Editing a minibinder against a DksA/TraR zinc finger protein

The target was a zinc finger DksA/TraR C4-type domain-containing protein from Pseudomonadota, or possibly one domain of it: MTPEKIERFRALIETRLEEVSRAMGEASANAGAVMLGQSSVGRLSRMDAMQQQAMASGLRAALQRERLRLAAARTRLGNGTLGVCCQCGAAIAKLRLENDPGAPFCADCQENLELSR

The starting design was a 71-residue minibinder: PSKEELLKMREEIKEGLRKEKRKGLREVRKNAKEHPESGITLDQVTDIMLFIIAGYTKMEQKVNEIFDKLL

Structure prediction before any mutation:
Amino acid sequence: MTPEKIERFRALIETRLEEVSRAMGEASANAGAVMLGQSSVGRLSRMDAMQQQAMASGLRAALQRERLRLAAARTRLGNGTLGVCCQCGAAIAKLRLENDPGAPFCADCQENLELSR
Amino acid sequence: PSKEELLKMREEIKEGLRKEKRKGLREVRKNAKEHPESGITLDQVTDIMLFIIAGYTKMEQKVNEIFDKLL
């Protein structure tokens, strides 16, 4: 991978990490607004509040997973192994990596994982 | 040991770590397939695999740091 490509992927990964951090901040603000609403009115449906909290928790878990994926990709970039499938060692297709620099697997290994569970 | 020998040792250690990573990822998938009664979800399997990948990636980084001090 050329120094120019390395810097392009670094910038892309850092941009995606900033987007995730921003989304996590918005998710926390929304969860705070739900809790404030419960406090303020006292009679809001407990079922509606629990559903809102469950959705917020699920979104937060998904965002944390994305952050882990991107941070590990950043480290792989520094080690010179970004674009090598973590499962089989084959090259990850350039277009796939450009669309998702956090991808740890080639398309075949990712598909196999999704099909098996 | 010479600089060339140290560079070769570093790459051999890193390749060994990559092989162990791939083996561990296969074992997680195999265990999930063989024990459907566990109720483990695709998301949970994915999380375990990402944790393994991150751990081995950090170990490779540490190997680089150690050898940078020797070189």

The site included a loop stretch of the target at C86, Q87 and C88, nonpolar side chains at P104, F105 and L113, and a helical face running from R65 to N79. The binder's first helix lay against the C86 loop and L113, while its second reached from around target L113, across F105, to N79.

Each trial made one edit to the working design, the best binder up to that point. All structures and outcomes described here were predicted by computer and judged at the interface, with nothing measured experimentally.

Trial 1, I53R, weakened predicted binding. Binder I53, in the second helix, had nestled against target C86, P104 and F105. With arginine there, the model could not place the binder confidently. A long, charged side chain probably suits this nonpolar patch poorly.

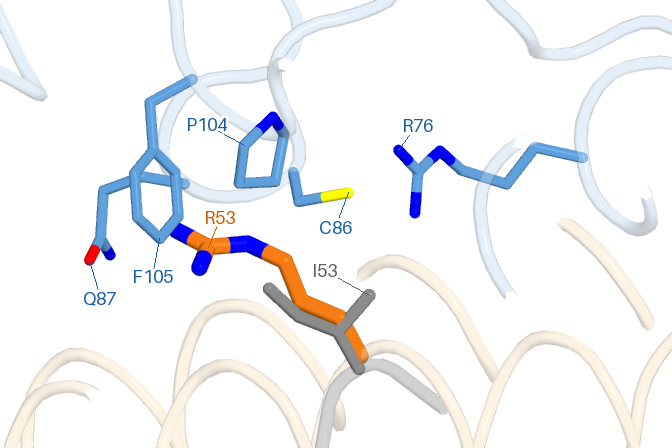
I53R overlaid on the earlier pose, with the old side chain in gray, the new one in orange, and target R76, C86, Q87, P104 and F105 in blue. Each close-up shows one of several predicted models, with close polar atoms joined by dashes; the discussion ignores those that don't recur across predictions.

Trial 2 made the edit L25S, which ranked lower. The first-helix leucine had rested on target C86 and Q87, and the variant had no reliable docked position. Serine is small and polar, so it likely left that loop less well covered.

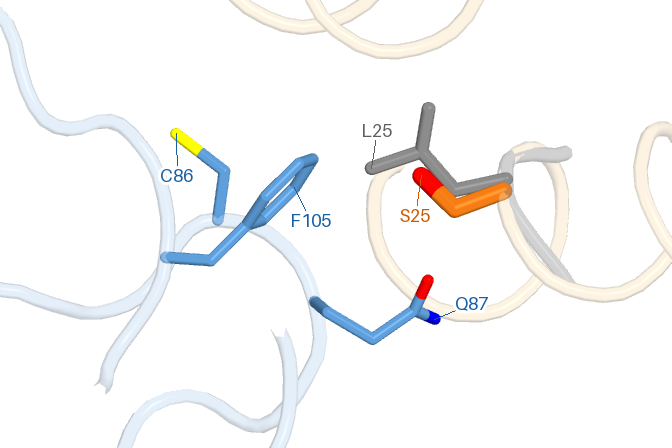
L25S overlaid on the earlier pose, near target C86, Q87 and F105.

In trial 3, D43F came out behind in the prediction. The aspartate, early in the second helix, had only grazed target R65. The variant's placement was uncertain, but removing a negative charge near that arginine may have been the cost.

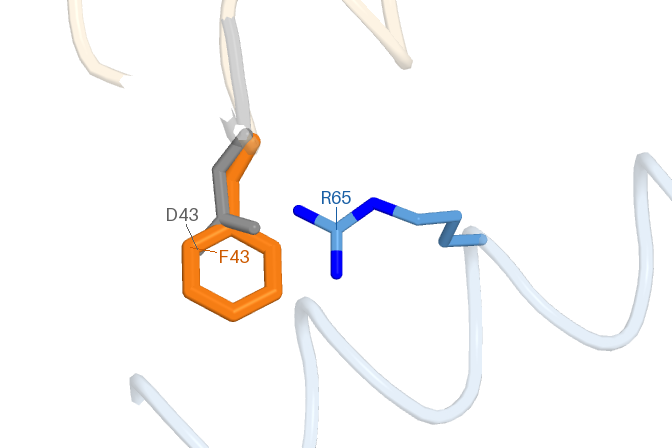
D43F overlaid on the earlier pose, beside target R65.

With A54K in trial 4, the design was less likely to bind, by the model. The second-helix alanine had sat just within reach of target L68 and A72. No dependable complex emerged with lysine, perhaps because there was too little room for it.

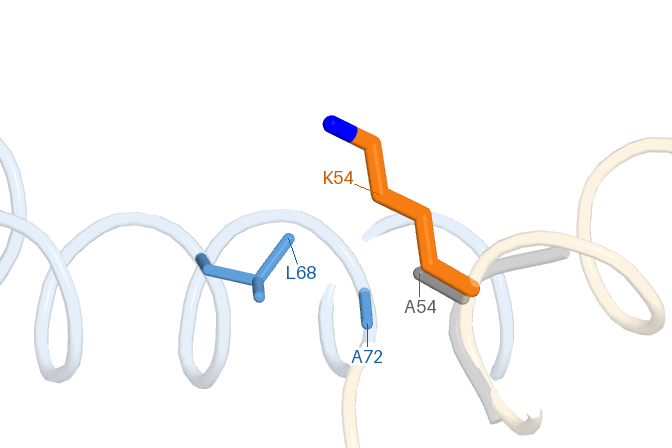
A54K overlaid on the earlier pose, near target L68 and A72.

Trial 5, D47S, left predicted binding about the same and was not kept. The second-helix aspartate had formed a salt bridge with target R65, whereas serine simply lay against it. Elsewhere, binder A54 gained contact with target L68, and binder R22 lost a backbone hydrogen bond to target Q87. The salt bridge seemed dispensable, or its loss was offset.

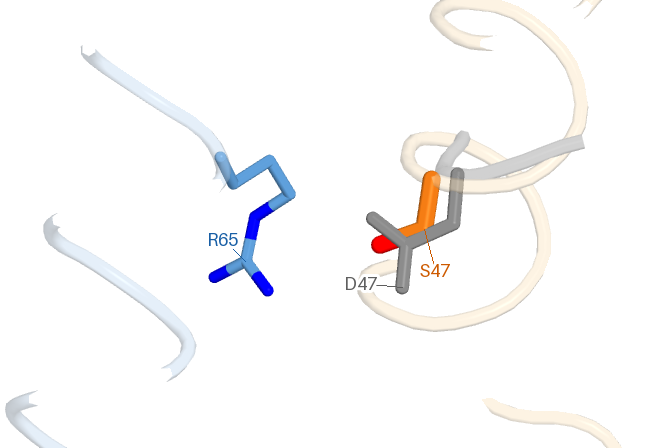
D47S beside target R65.

L50M ranked lower in trial 6. Leucine had leaned from the second helix onto target R65 and R69, and the model was unsure how the methionine variant would sit. Both side chains are nonpolar, which suggests that leucine's branched shape mattered.

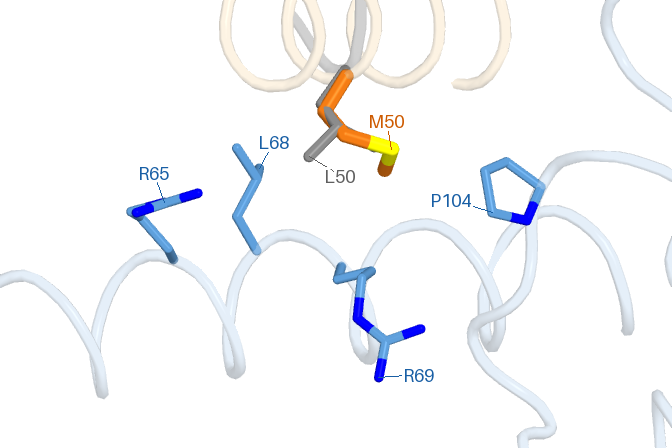
L50M among target R65, L68, R69 and P104.

Trial 7 introduced L42P, and predicted binding was weaker. At the start of the second helix, leucine had touched target L113, E114 and R117. Proline gave no convincing bound arrangement. Its ring has less reach and constrains the backbone, and either could have disturbed the fit.

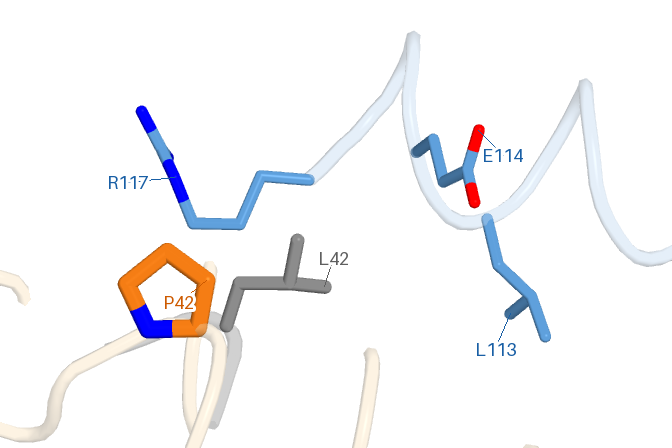
L42P near target L113, E114 and R117.

In trial 8, R18S fell behind in the prediction. This first-helix arginine had only brushed target T81, yet with serine the binder's position became uncertain. So slight a contact does not explain the result.

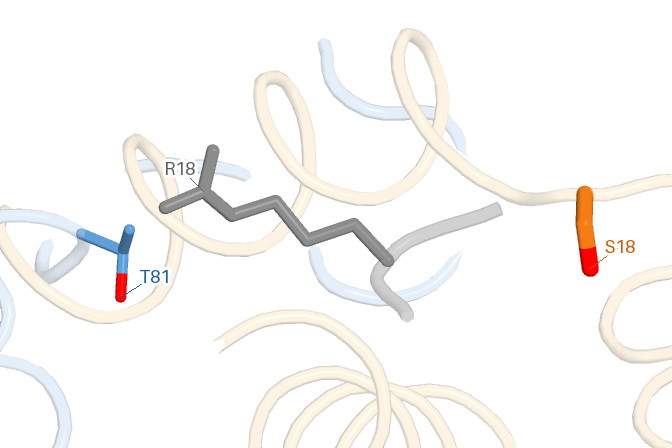
R18S overlaid on the earlier pose, beside target T81.

Trial 9, T46V, ranked lower. The second-helix threonine had made marginal contact with target R65 and L113, and the variant could not be placed reliably. Valine is similar in size but lacks the hydroxyl, which may have mattered, though the contacts do not show how.

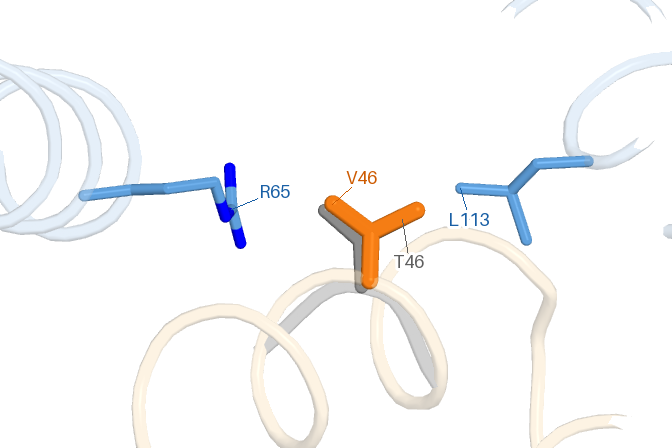
T46V overlaid on the earlier pose, near target R65 and L113.

Trial 10, A32Y, made predicted binding far stronger. Near the end of the first helix, alanine had scarcely reached target R117. Tyrosine lay against both L113 and R117 and made a backbone hydrogen bond with R117. Its broad ring probably filled space that alanine had left open, and aromatic rings pair well with both leucine and arginine.

Other contacts shifted too. Binder R29 gained packing with target Q87 and a hydrogen bond to the backbone of target C109, and binder K33 met target S116. Binder R22 lost its backbone hydrogen bond to target Q87. A32Y was carried into the working design.

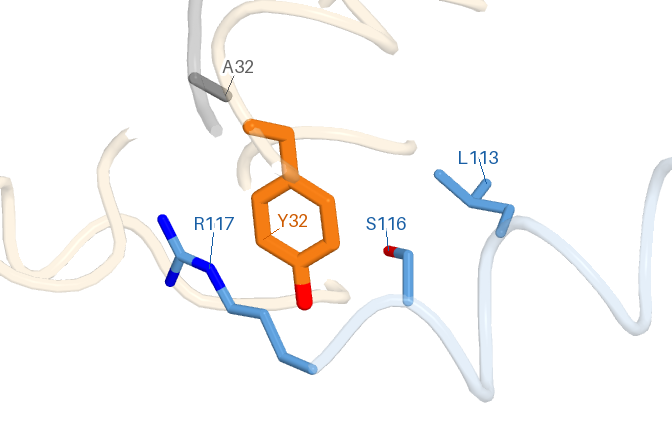
A32Y near target L113, S116 and R117.

G55P, in trial 11, came out far behind in the prediction. The glycine had no lasting contact with the target, but it sat in the middle of the second helix, and the variant had no trustworthy placement. Proline interrupts helical hydrogen bonding, so it may have distorted the stretch that presents binder I53 and T57.

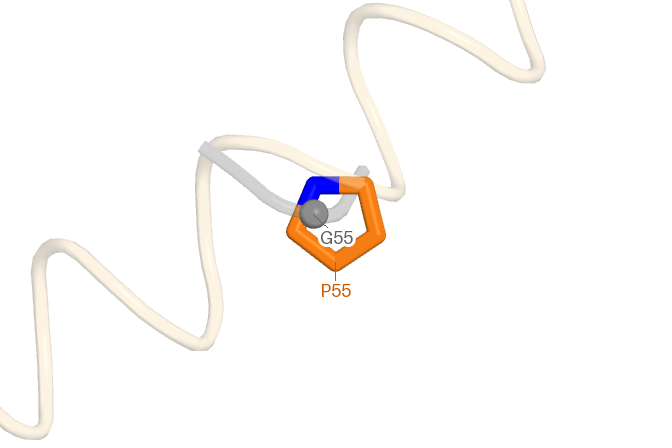
G55P, with no target residue close enough to draw.

Trial 12 made the edit R29L, leaving the design far less likely to bind, by the model. From the first helix, arginine had touched target Q87 and L113 and hydrogen-bonded to Q87 and the backbone of C109. The model found no clear position for the variant. Leucine's side chain cannot make those bonds, a plausible reason for the drop.

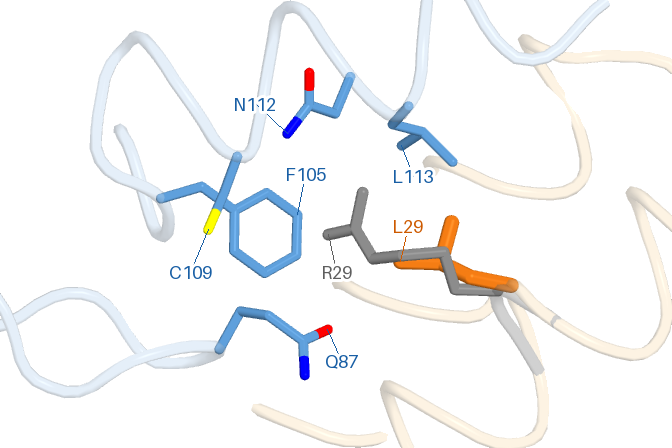
R29L overlaid on the earlier pose, among target Q87, F105, C109, N112 and L113.

In trial 13, M9L ranked about level with the working design and was not kept. Neither residue made steady contact with the target from this spot early in the first helix, so the interface presumably felt little of the swap.

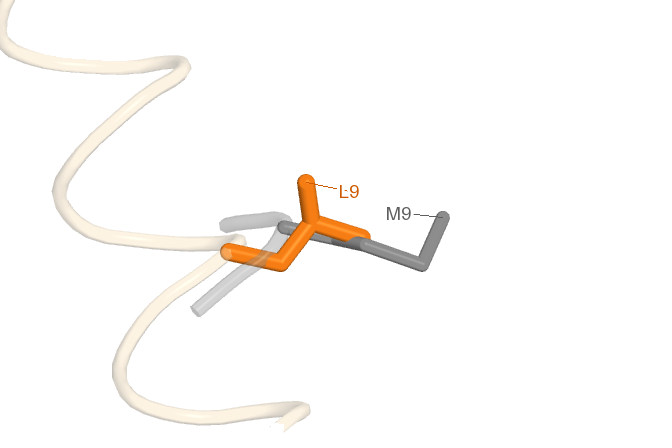
M9L, with no target residue close enough to draw.

Trial 14, L50F, gave weaker predicted binding. Where leucine had touched target R65 and R69, phenylalanine touched L68 and R69. Together with L50M, this suggested that being nonpolar was not enough here, and that neither a flexible chain nor a bulky ring matched leucine's fit.

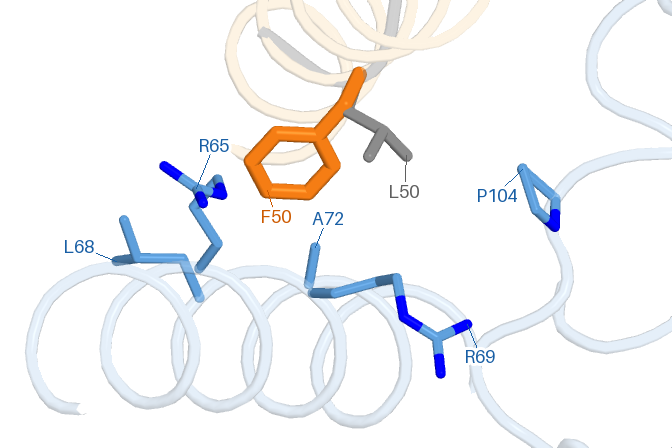
L50F among target R65, L68, R69, A72 and P104.

K14R came out ahead in the prediction in trial 15. The first-helix lysine had made no consistent contact, while arginine hydrogen-bonded to the backbone of target N79. Its slightly longer reach and additional donor groups probably made that bond possible. K14R joined A32Y in the working design.

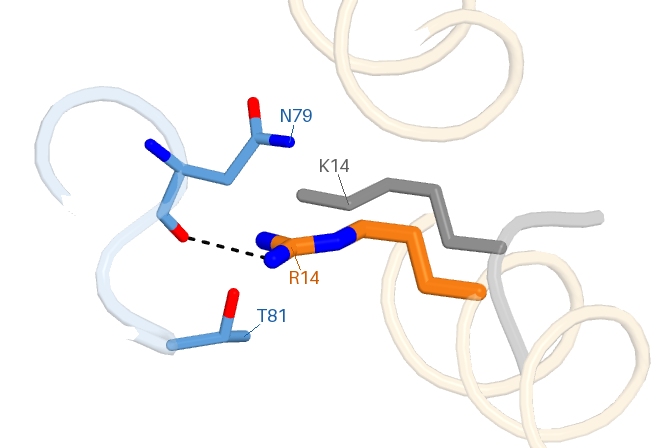
K14R near target N79 and T81.

Trial 16, E60L, ranked far lower. The second-helix glutamate had lightly touched target N79 and T81. Leucine grazed only N79, and binder N64 lost its hydrogen bond to that residue. A nonpolar side chain may have upset the polar contacts in this corner, even though the glutamate's own contact looked minor.

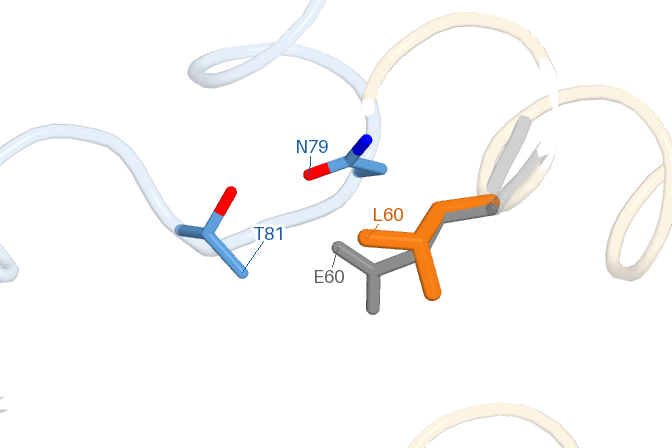
E60L near target N79 and T81.

With M49E in trial 17, predicted binding weakened. Methionine had spanned target F105 and L113 from the second helix, and glutamate kept only F105. Lost packing and a charge set against a nonpolar surface were the likely penalties.

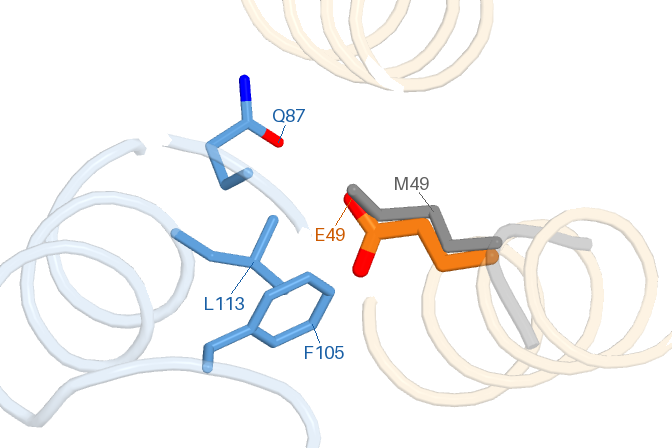
M49E near target Q87, F105 and L113.

Trial 18, I40V, made little difference to the ranking and was not carried forward. In the loop between the binder's helices, both residues made a backbone hydrogen bond with target R117. Shortening the side chain by one carbon would not be expected to affect such a bond.

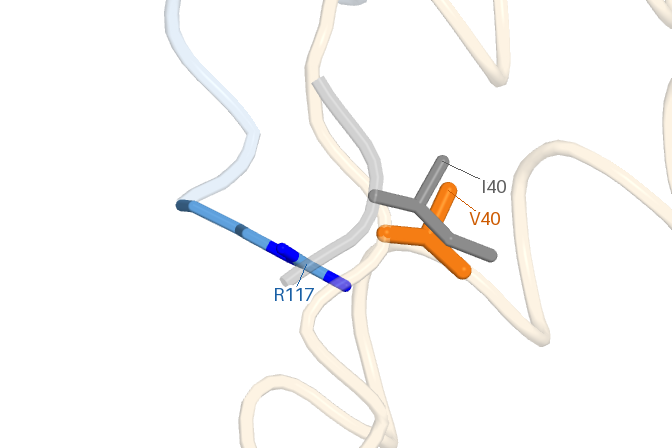
I40V beside target R117.

In trial 19, K21M made the design more likely to bind, by the model. Lysine and methionine both rested on target C86 from the first helix, and binder E60 now settled against target N79. An uncharged, nonpolar side chain may be a better neighbor for the cysteine, though the unchanged contact at C86 leaves the reason open. The edit was kept.

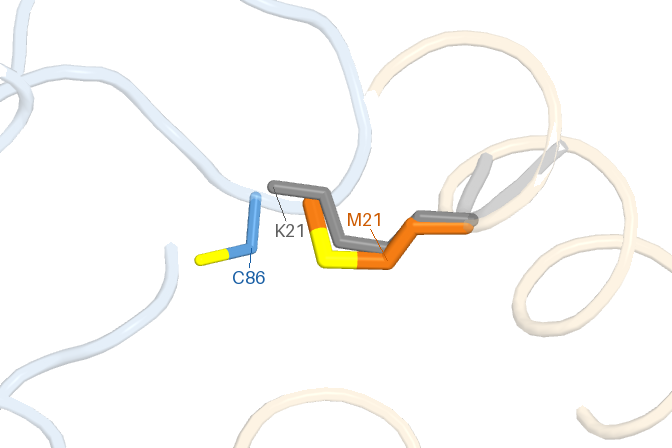
K21M beside target C86.

The best design combined K14R, K21M and A32Y. It ranked far higher than the start, and its interface was predicted with confidence.

Its sequence was: PSKEELLKMREEIREGLRKEMRKGLREVRKNYKEHPESGITLDQVTDIMLFIIAGYTKMEQKVNEIFDKLL

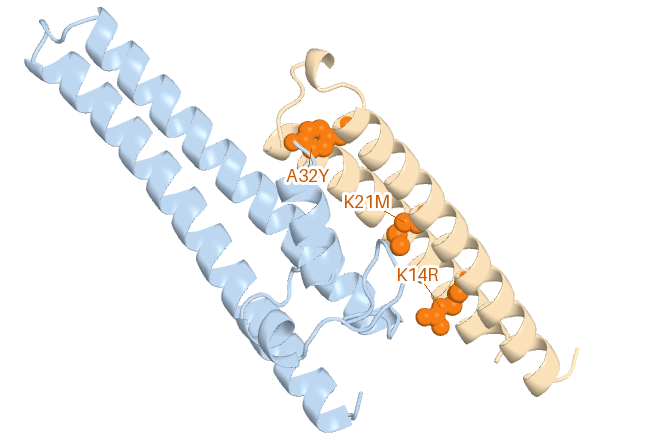
The whole final complex, with the target in pale blue, the binder in pale orange, and the side chains changed by K14R, K21M and A32Y as orange spheres.

For this target, the predictions favor a well-fitted nonpolar center. That means binder I53 against target C86, P104 and F105, binder M49 across target F105 and L113, and binder M21 and L25 over target C86. They also favor leucine at binder positions 42 and 50, and a large aromatic side chain, tyrosine, at position 32 to reach target L113 and R117.

Around that center, they favor polar side chains. Arginine at binder position 29 links target Q87 to the backbone of C109, while binder R14, E60 and N64 gather around target N79. The salt bridge from binder D47 to target R65 appeared optional.

The predictions argue against charges in the nonpolar center, proline in the second helix, lysine in place of the small alanine at binder position 54, and leucine at the polar positions 29 and 60. They also favor keeping binder R18, D43 and T46, where a faint contact did not mean that the position was free to change.